# A helical minibinder against a bacterial anti-sigma factor antagonist

The starting design was a 90-residue minibinder that lay against its target, a bacterial anti-sigma factor antagonist, using its first and third helices.

Target sequence: MQQITTGDFQVIDNCLMIRLPEEIDHHGAGIICENADKYLLREDVGNVVFDFENTRFMDSSGIGLIMGRYRKISCFGGRVYAIHVDRQIQKIFRLSGLNKIVEVLES

Starting binder sequence: MSSSRESEEENEEIGDFLYEKSLFLIEAIIRKSGHDFSPEDRQQLRELKGNHIERAIELIFAGASFEEISEVMDESAREFDRLIRRLERR

This is the structural model for those sequences.
């Protein structure tokens, strides 16, 4: 039985697109952070888009993943976006304060 | 005080990222310019960017707001652009 990799990464223009897994826990968040940073170090990548299409659950590790990427790229004028944000994820954003730093696209 | 130590480790990780990415950005700017910068000019560019990054790191460790850090980085980018244009004319 094959393990499904956590997260999918694609660079489109100056944005790193990260398709998040169904559940974001401590272990998965660490792997996503490491992989994301490899792309974000590139001179032609300045922004991050988190895609929540497949995501049903996120704990504090997921909040840290998003906040940590914001802190790194904002020093270079980068922005953090989120797409496919449902009502449950939106509530987590409000409670954690991520709504102040993440620009939610597409209602 | 484990929270304080974790914050210092995070700030150090952010600083390492800022420094490493800045090196890639400088090399990309030099490459895209097509200008044959002397070794001295390249060093001047690195020193200016390094000073900007150290200033940003100091703000991070001081707990400055994201708005304050962003303003400093914007101003640093303009200063860097001015130096690049000046060196390209030599």
């Amino acid at each position: 039985m094959q393990q499904i990799t956590t997260g999918d990464f694609q660079v489109i223009d100056n944005c790193l697109m990260i398709r998040l897994p169904e559940e974001i826990d401590h272990h998965g968040a660490g792997i996503i952070c490491e992989n994301a940073d490899k792309y974000l170090l590139r001179e032609d990548v300045g922004n991050v888009v988190f895609d929540f299409e497949n995501t049903r659950f996120m704990d504090s590790s997921g909040i840290g993943l998003i906040m940590g990427r914001y802190r790194k790229i904002s020093c270079f004028g980068g922005r953090v976006y989120a797409i496919h944000v449902d009502r449950q994820i939106q509530k987590i954003f409000r409670l954690s304060g991520l709504n102040k730093i993440v620009e939610v696209l597409e209602s | 005080m484990s929270s304080s130590r974790e914050s210092e480790e995070e700030n150090e990780e952010i600083g390492d990222f800022l420094y490493e990415k800045s090196l890639f950005l400088i090399e990309a700017i030099i490459r895209k310019s097509g200008h044959d910068f002397s070794p001295e000019d390249r060093q001047q560019l690195r020193e200016l960017k390094g000073n900007h990054i150290e200033r940003a790191i100091e703000l991070i460790f001081a707990g400055a707001s994201f708005e304050e850090i962003s303003e400093v980085m914007d101003e640093s980018a303009r200063e860097f652009d001015r130096l690049i244009r000046r060196l390209e004319r030599r």

All structures and outcomes here came from computational prediction, and none was measured in an assay.

Along the binder's first helix, Phe17, Leu18 and Leu25 gathered around target Phe76, with Phe17 also reaching target Leu40, Leu41 and Lys72. Binder Lys21 hydrogen-bonded to the target backbone at Leu40, Arg42 and Val45. Binder Glu10, Glu13 and Arg31 formed salt bridges with target Arg71, Lys72 and Glu43, respectively. From the third helix, Phe66 rested on target Tyr70 and Arg71, while Ile69 and Met73 met target Cys75.

Each trial placed mutations in the incumbent, the best binder up to that point, and was judged against it.

## Trial 1: E20M+K21Y+F24R

Variant E20M+K21Y+F24R showed a large loss in predicted affinity, and no reliable complex emerged. All three original side chains had touched target Leu41, and binder Lys21 had also bonded to the target backbone. Tyrosine cannot reproduce the way a lysine ammonium group donates hydrogen bonds to several carbonyls, a plausible cause, although the other mutations may have contributed.

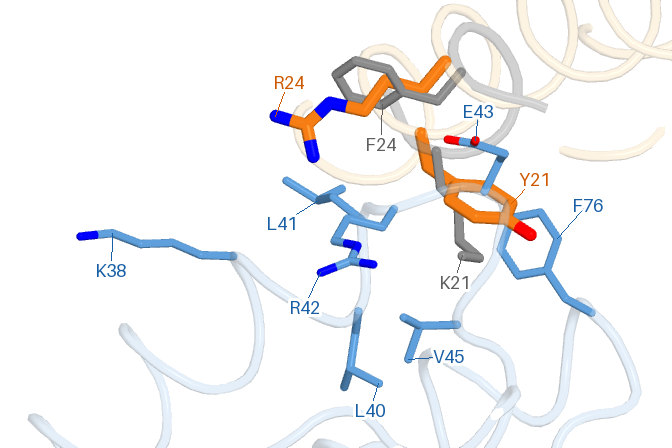
K21Y and F24R, overlaid on the incumbent's pose near target Leu40, Leu41, Arg42 and Val45, with old side chains gray, new ones orange and target residues blue. These views use one predicted model apiece and draw its polar contacts as dashes; the text follows the consensus of the predictions, so the two can differ.

## Trial 2: I14A+F17Y+F24M

I14A+F17Y+F24M made predicted binding much weaker, leaving the binder's placement uncertain. Binder Ile14 had leaned on target Arg71, Phe24 on target Leu41, and Phe17 on the patch around target Phe76. Shrinking the isoleucine while bringing a hydroxyl into that largely nonpolar patch may have spoiled the fit.

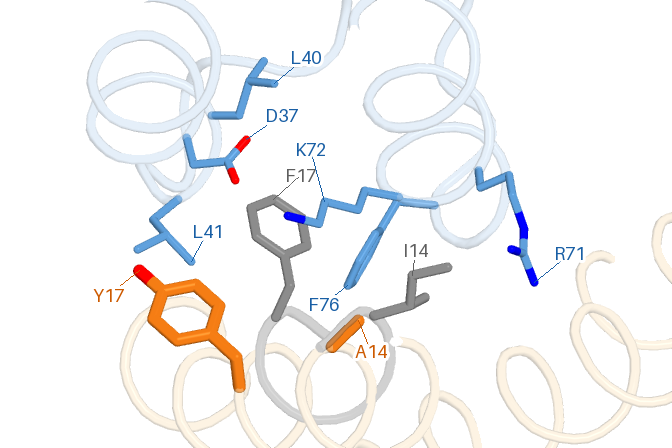
F17Y and I14A, overlaid on the incumbent's pose near target Leu40, Leu41, Arg71, Lys72 and Phe76.

## Trial 3: L18M+K21P+S22A

With L18M+K21P+S22A in place, binding was likely to be far poorer, and no trustworthy pose was found. Binder Leu18 had covered target Cys75 and Phe76, whereas Ser22 only grazed the latter. Proline is the natural suspect, since it removes Lys21's hydrogen bonds and tends to kink a helix.

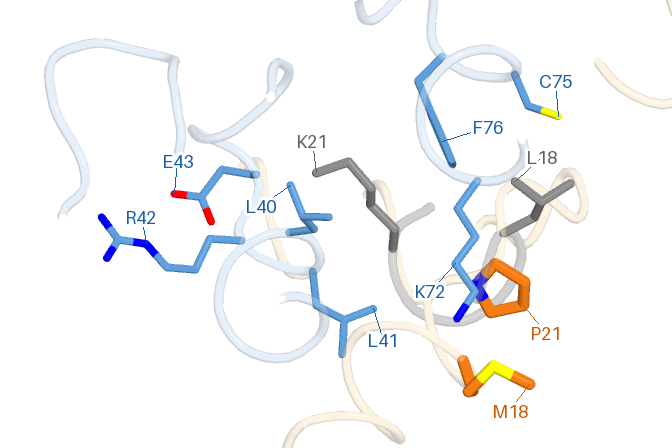
K21P and L18M, overlaid on the incumbent's pose near target Leu40, Arg42, Cys75 and Phe76.

## Trial 4: N11E+F66D

With N11E+F66D, the binder's modelled hold loosened sharply, and its position became unclear. Binder Asn11 had hydrogen-bonded to target Arg71, and Phe66 had lain against target Tyr70 and Arg71. Acids might seem suited to an arginine, but aspartate probably could not replace the ring's broad nonpolar surface.

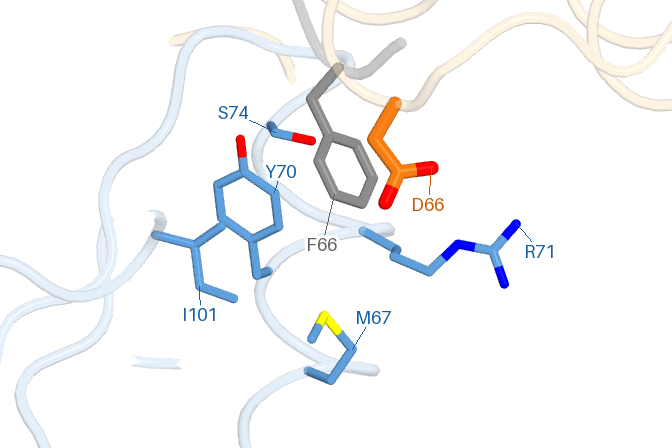
F66D, overlaid on the incumbent's pose near target Met67, Tyr70 and Arg71.

## Trial 5: N11A+E13L

Variant N11A+E13L suffered a large loss in computed affinity and gave no dependable complex. The new side chains could supply neither Asn11's hydrogen bond to target Arg71 nor Glu13's salt bridge to target Lys72. Removing an acid near target Asp37 should have eased repulsion, but apparently did not make up for the missing polar partners.

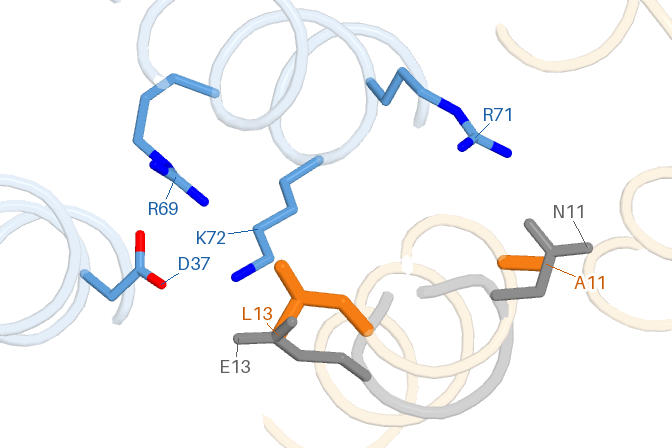
E13L and N11A, overlaid on the incumbent's pose near target Asp37, Arg71 and Lys72.

## Trial 6: E10Y+S22W

E10Y+S22W made binding much weaker in the prediction, with no settled pose. Tyrosine removed the charge that had paired binder Glu10 with target Arg71. Tryptophan put a bulky ring where Ser22 had just brushed target Phe76, so crowding is another possible cause.

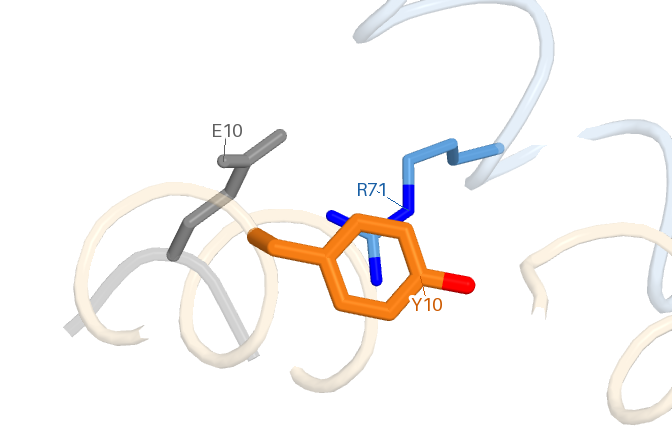
E10Y, overlaid on the incumbent's pose beside target Arg71.

## Trial 7: R5P+E20R+E58D

Once R5P+E20R+E58D was introduced, binding was expected to be poorer. Binder Arg20 lay against target Leu41 as the glutamate had, and positions 5 and 58 made no lasting target contact before or after. Elsewhere, binder Glu13 lost its packing against target Lys72, and Ile69 against target Cys75. This suggests a shift in seating that cannot be assigned to any one mutation. The starting design remained the incumbent.

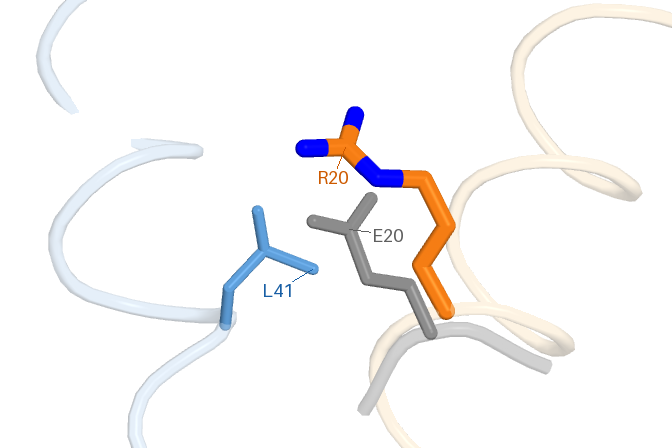
E20R beside target Leu41.

## Trial 8: E8L+F24A+R42E

With E8L+F24A+R42E, the binder's predicted hold tightened, and the variant became the incumbent. Binder Phe24 had rested on target Leu41, while alanine only skimmed Leu41 and Glu43. Binder positions 8 and 42 had no persistent target contact in either form. The contacts do not explain the gain, but the ring at position 24 was evidently dispensable in this combination.

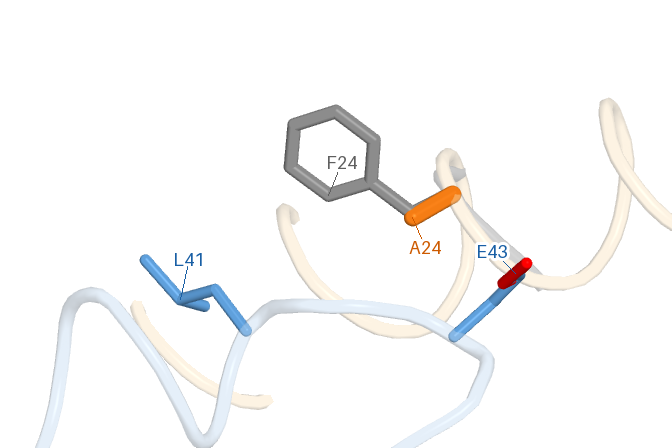
F24A beside target Leu41 and Glu43.

## Trial 9: L18I+A24L

Variant L18I+A24L showed a large drop in predicted affinity and could not be placed reliably. Isoleucine branches closer to the backbone than leucine and may have fitted poorly where binder Leu18 met target Cys75 and Phe76. Leucine also added bulk at position 24, near target Leu41 and Glu43, though the starting design had accommodated phenylalanine there.

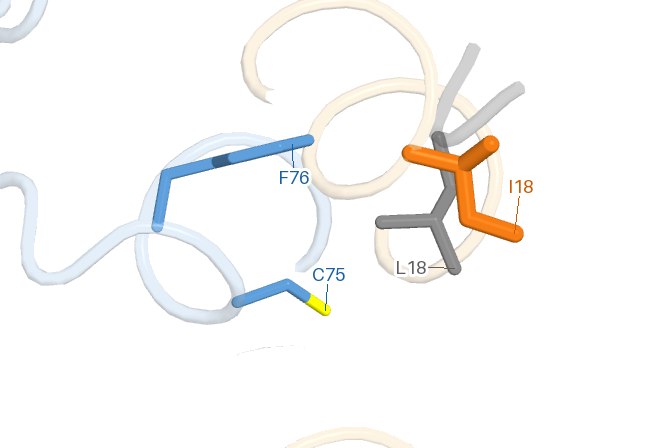
L18I, overlaid on the incumbent's pose near target Cys75 and Phe76.

## Trial 10: E6M+I14L

E6M+I14L made modelled binding stronger, and both mutations were carried forward. Binder Glu6, in the opening loop, had made no stable target contact, but methionine settled against target Arg71. Ile14 had by now touched both target Arg71 and Lys72, whereas leucine kept only Lys72. Binder Glu10 lost its salt bridge to Arg71. Arginine and lysine have long hydrocarbon stems, and better nonpolar cover of these may have outweighed that loss.

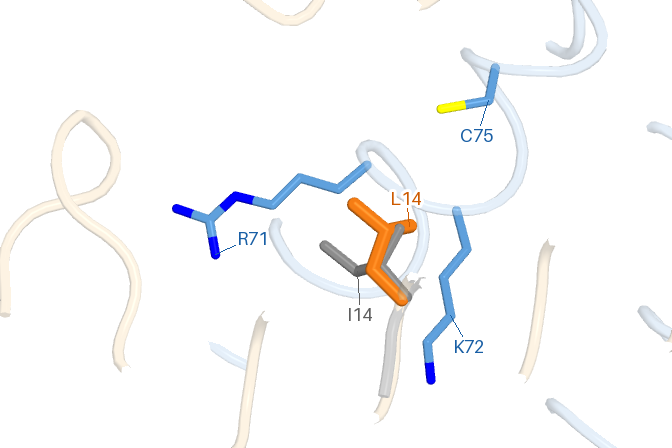
I14L near target Arg71, Lys72 and Cys75.

## Trial 11: E10H+K21Y+S22G

If E10H+K21Y+S22G was made, binding was predicted to be far poorer, without a credible pose. Binder Glu10 and Ser22 had only fleeting contact with target Arg71 and Phe76, respectively. Lys21 had still bonded to the target backbone, so its replacement again seems the likeliest cause, though glycine may also have destabilized the helix.

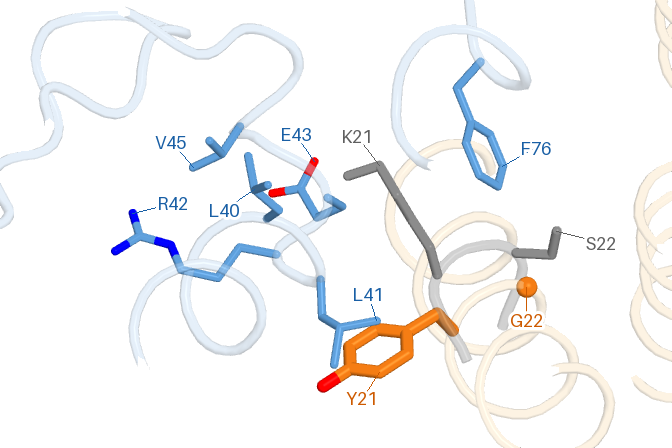
K21Y and S22G, overlaid on the incumbent's pose near target Leu40, Arg42, Val45 and Phe76.

## Trial 12: E47Q+S70L

With E47Q+S70L, the computed hold on the target tightened, and this variant became the incumbent. Binder Ser70 had hydrogen-bonded to the backbone of target Ser74, while leucine instead nestled against Ser74 and Cys75. Position 47 stayed out of regular contact. Extending the nonpolar surface over target Cys75 is a reasonable explanation, although S70L was never tried alone.

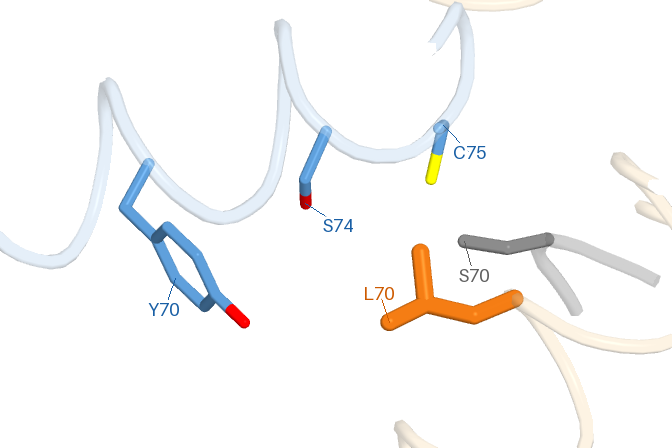
S70L near target Tyr70, Ser74 and Cys75.

## Trial 13: E13D+A28G

Variant E13D+A28G showed essentially no change in predicted affinity and was not kept. Binder Glu13 had hardly reached target Lys72. Aspartate formed a salt bridge with it, but also sat near the like charge of target Asp37. Glycine gave up most of Ala28's contact with target Glu43, while binder Lys21 gained packing against target Leu41. These gains and losses may have cancelled.

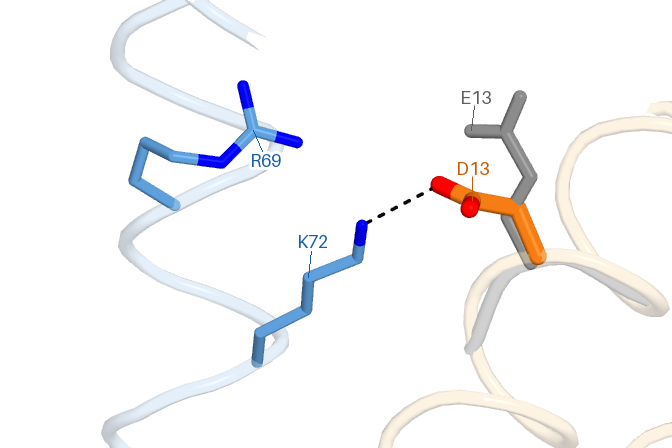
E13D near target Arg69 and Lys72.

## Trial 14: E13D+H52T

E13D+H52T made predicted binding much weaker, and no convincing complex formed. Binder Glu13 had only brushed target Lys72, and His52, in the second helix, had no regular target contact. Because E13D was tolerated in the previous trial, suspicion falls on H52T or the pairing. Threonine may have disturbed the binder's fold, but the contacts offer no explanation.

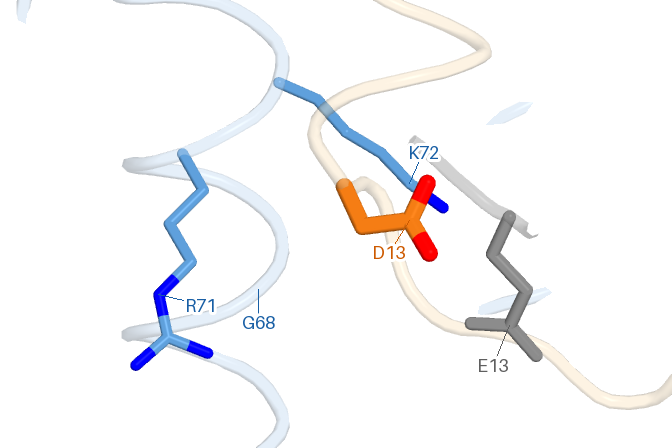
E13D, overlaid on the incumbent's pose near target Gly68, Arg71 and Lys72.

## Trial 15: A77R+R89G

With A77R+R89G in place, binding was likely to be comparable, and the incumbent stood. Binder Ala77 had made no sustained target contact, whereas arginine hydrogen-bonded to the backbone of target Cys75 and lay against Phe76. Position 89 remained outside the interface. The added contacts brought no clear benefit, perhaps because immobilizing a long, flexible side chain has its own cost.

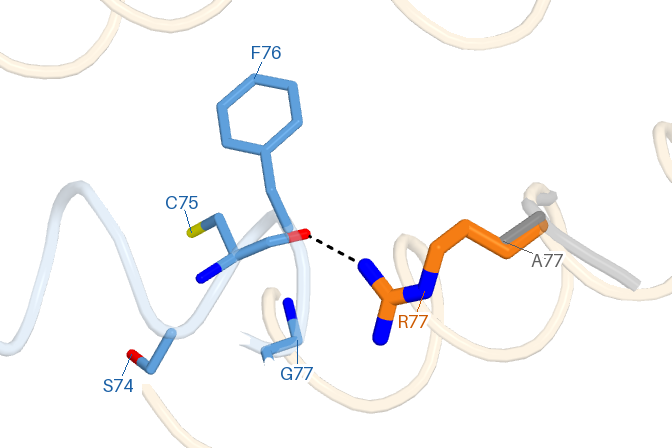
A77R near target Ser74, Cys75, Phe76 and Gly77.

## Trial 16: L70Y+M73V

With L70Y+M73V, the modelled hold loosened greatly, and the pose was left in doubt. Binder Leu70 had covered target Ser74 and Cys75, and Met73 had reached target Cys75 and Phe76. Tyrosine may have been too large for the first site, or valine too short for the second.

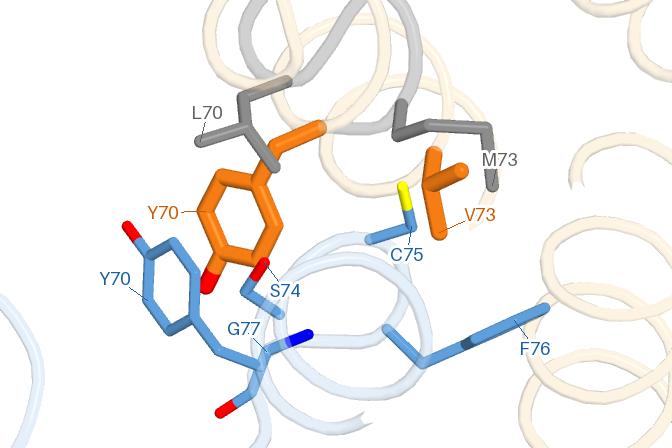
L70Y and M73V, overlaid on the incumbent's pose near target Ser74, Cys75 and Phe76.

## Trial 17: M1F+L18P

Variant M1F+L18P showed a large loss in expected affinity, with no reliable placement. Binder Met1 had touched target Met67, and Leu18 had lain on target Cys75 and Phe76. Proline probably both removed that central packing and distorted the first helix, though the phenylalanine's effect was not separated.

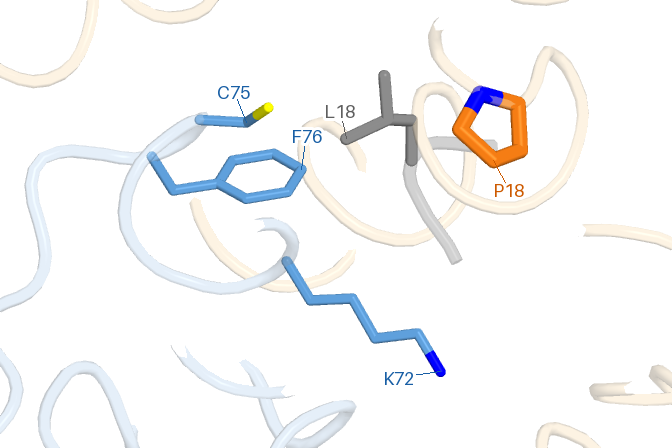
L18P, overlaid on the incumbent's pose near target Lys72, Cys75 and Phe76.

## The resulting design

The best design came from trial 12 and carried E6M+E8L+I14L+F24A+R42E+E47Q+S70L. It was predicted to bind far better than the starting design, with a confidently modelled interface.

Final binder sequence: MSSSRMSLEENEELGDFLYEKSLALIEAIIRKSGHDFSPEDEQQLRQLKGNHIERAIELIFAGASFEEILEVMDESAREFDRLIRRLERR

In this complex, binder Glu10 again formed its salt bridge with target Arg71, and binder Lys32, rather than Arg31, paired with target Glu43.

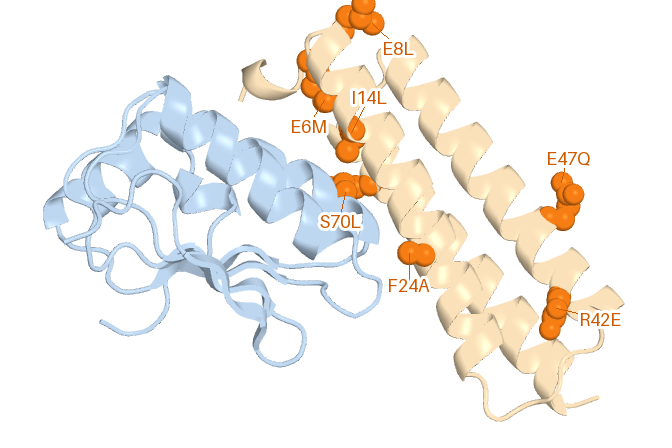
The whole final complex, with the target pale blue, the binder pale orange and side chains that differ from the start as orange spheres.

## What the target asks of a binder

The predictions favored a nonpolar core around target Cys75 and Phe76, supplied by binder Phe17, Leu18, Leu25, Phe66, Leu70 and Met73. The aromatic rings at 17 and 66 extended this cover toward target Leu40, Leu41 and Tyr70. Beside the core, they favored lysine at binder position 21, bonded to the target backbone at Leu40, Arg42 and Val45. Every variant that replaced Phe17, Leu18, Lys21, Phe66 or Met73 fared far worse, though always alongside other mutations.

At the rim, the favored design laid binder Met6 and Leu14 against target Arg71 and Lys72, kept an acid near Arg71 and a base near target Glu43, and needed only alanine at binder position 24. Extra polar contacts from binder positions 13 and 77 gave no clear gain in the combinations tried.

The predictions argued against proline within the first helix, a charge in place of Phe66, tryptophan at binder position 22, and stripping the polar groups from binder positions 11 and 13 together. Even mild changes of shape in the core deserve caution.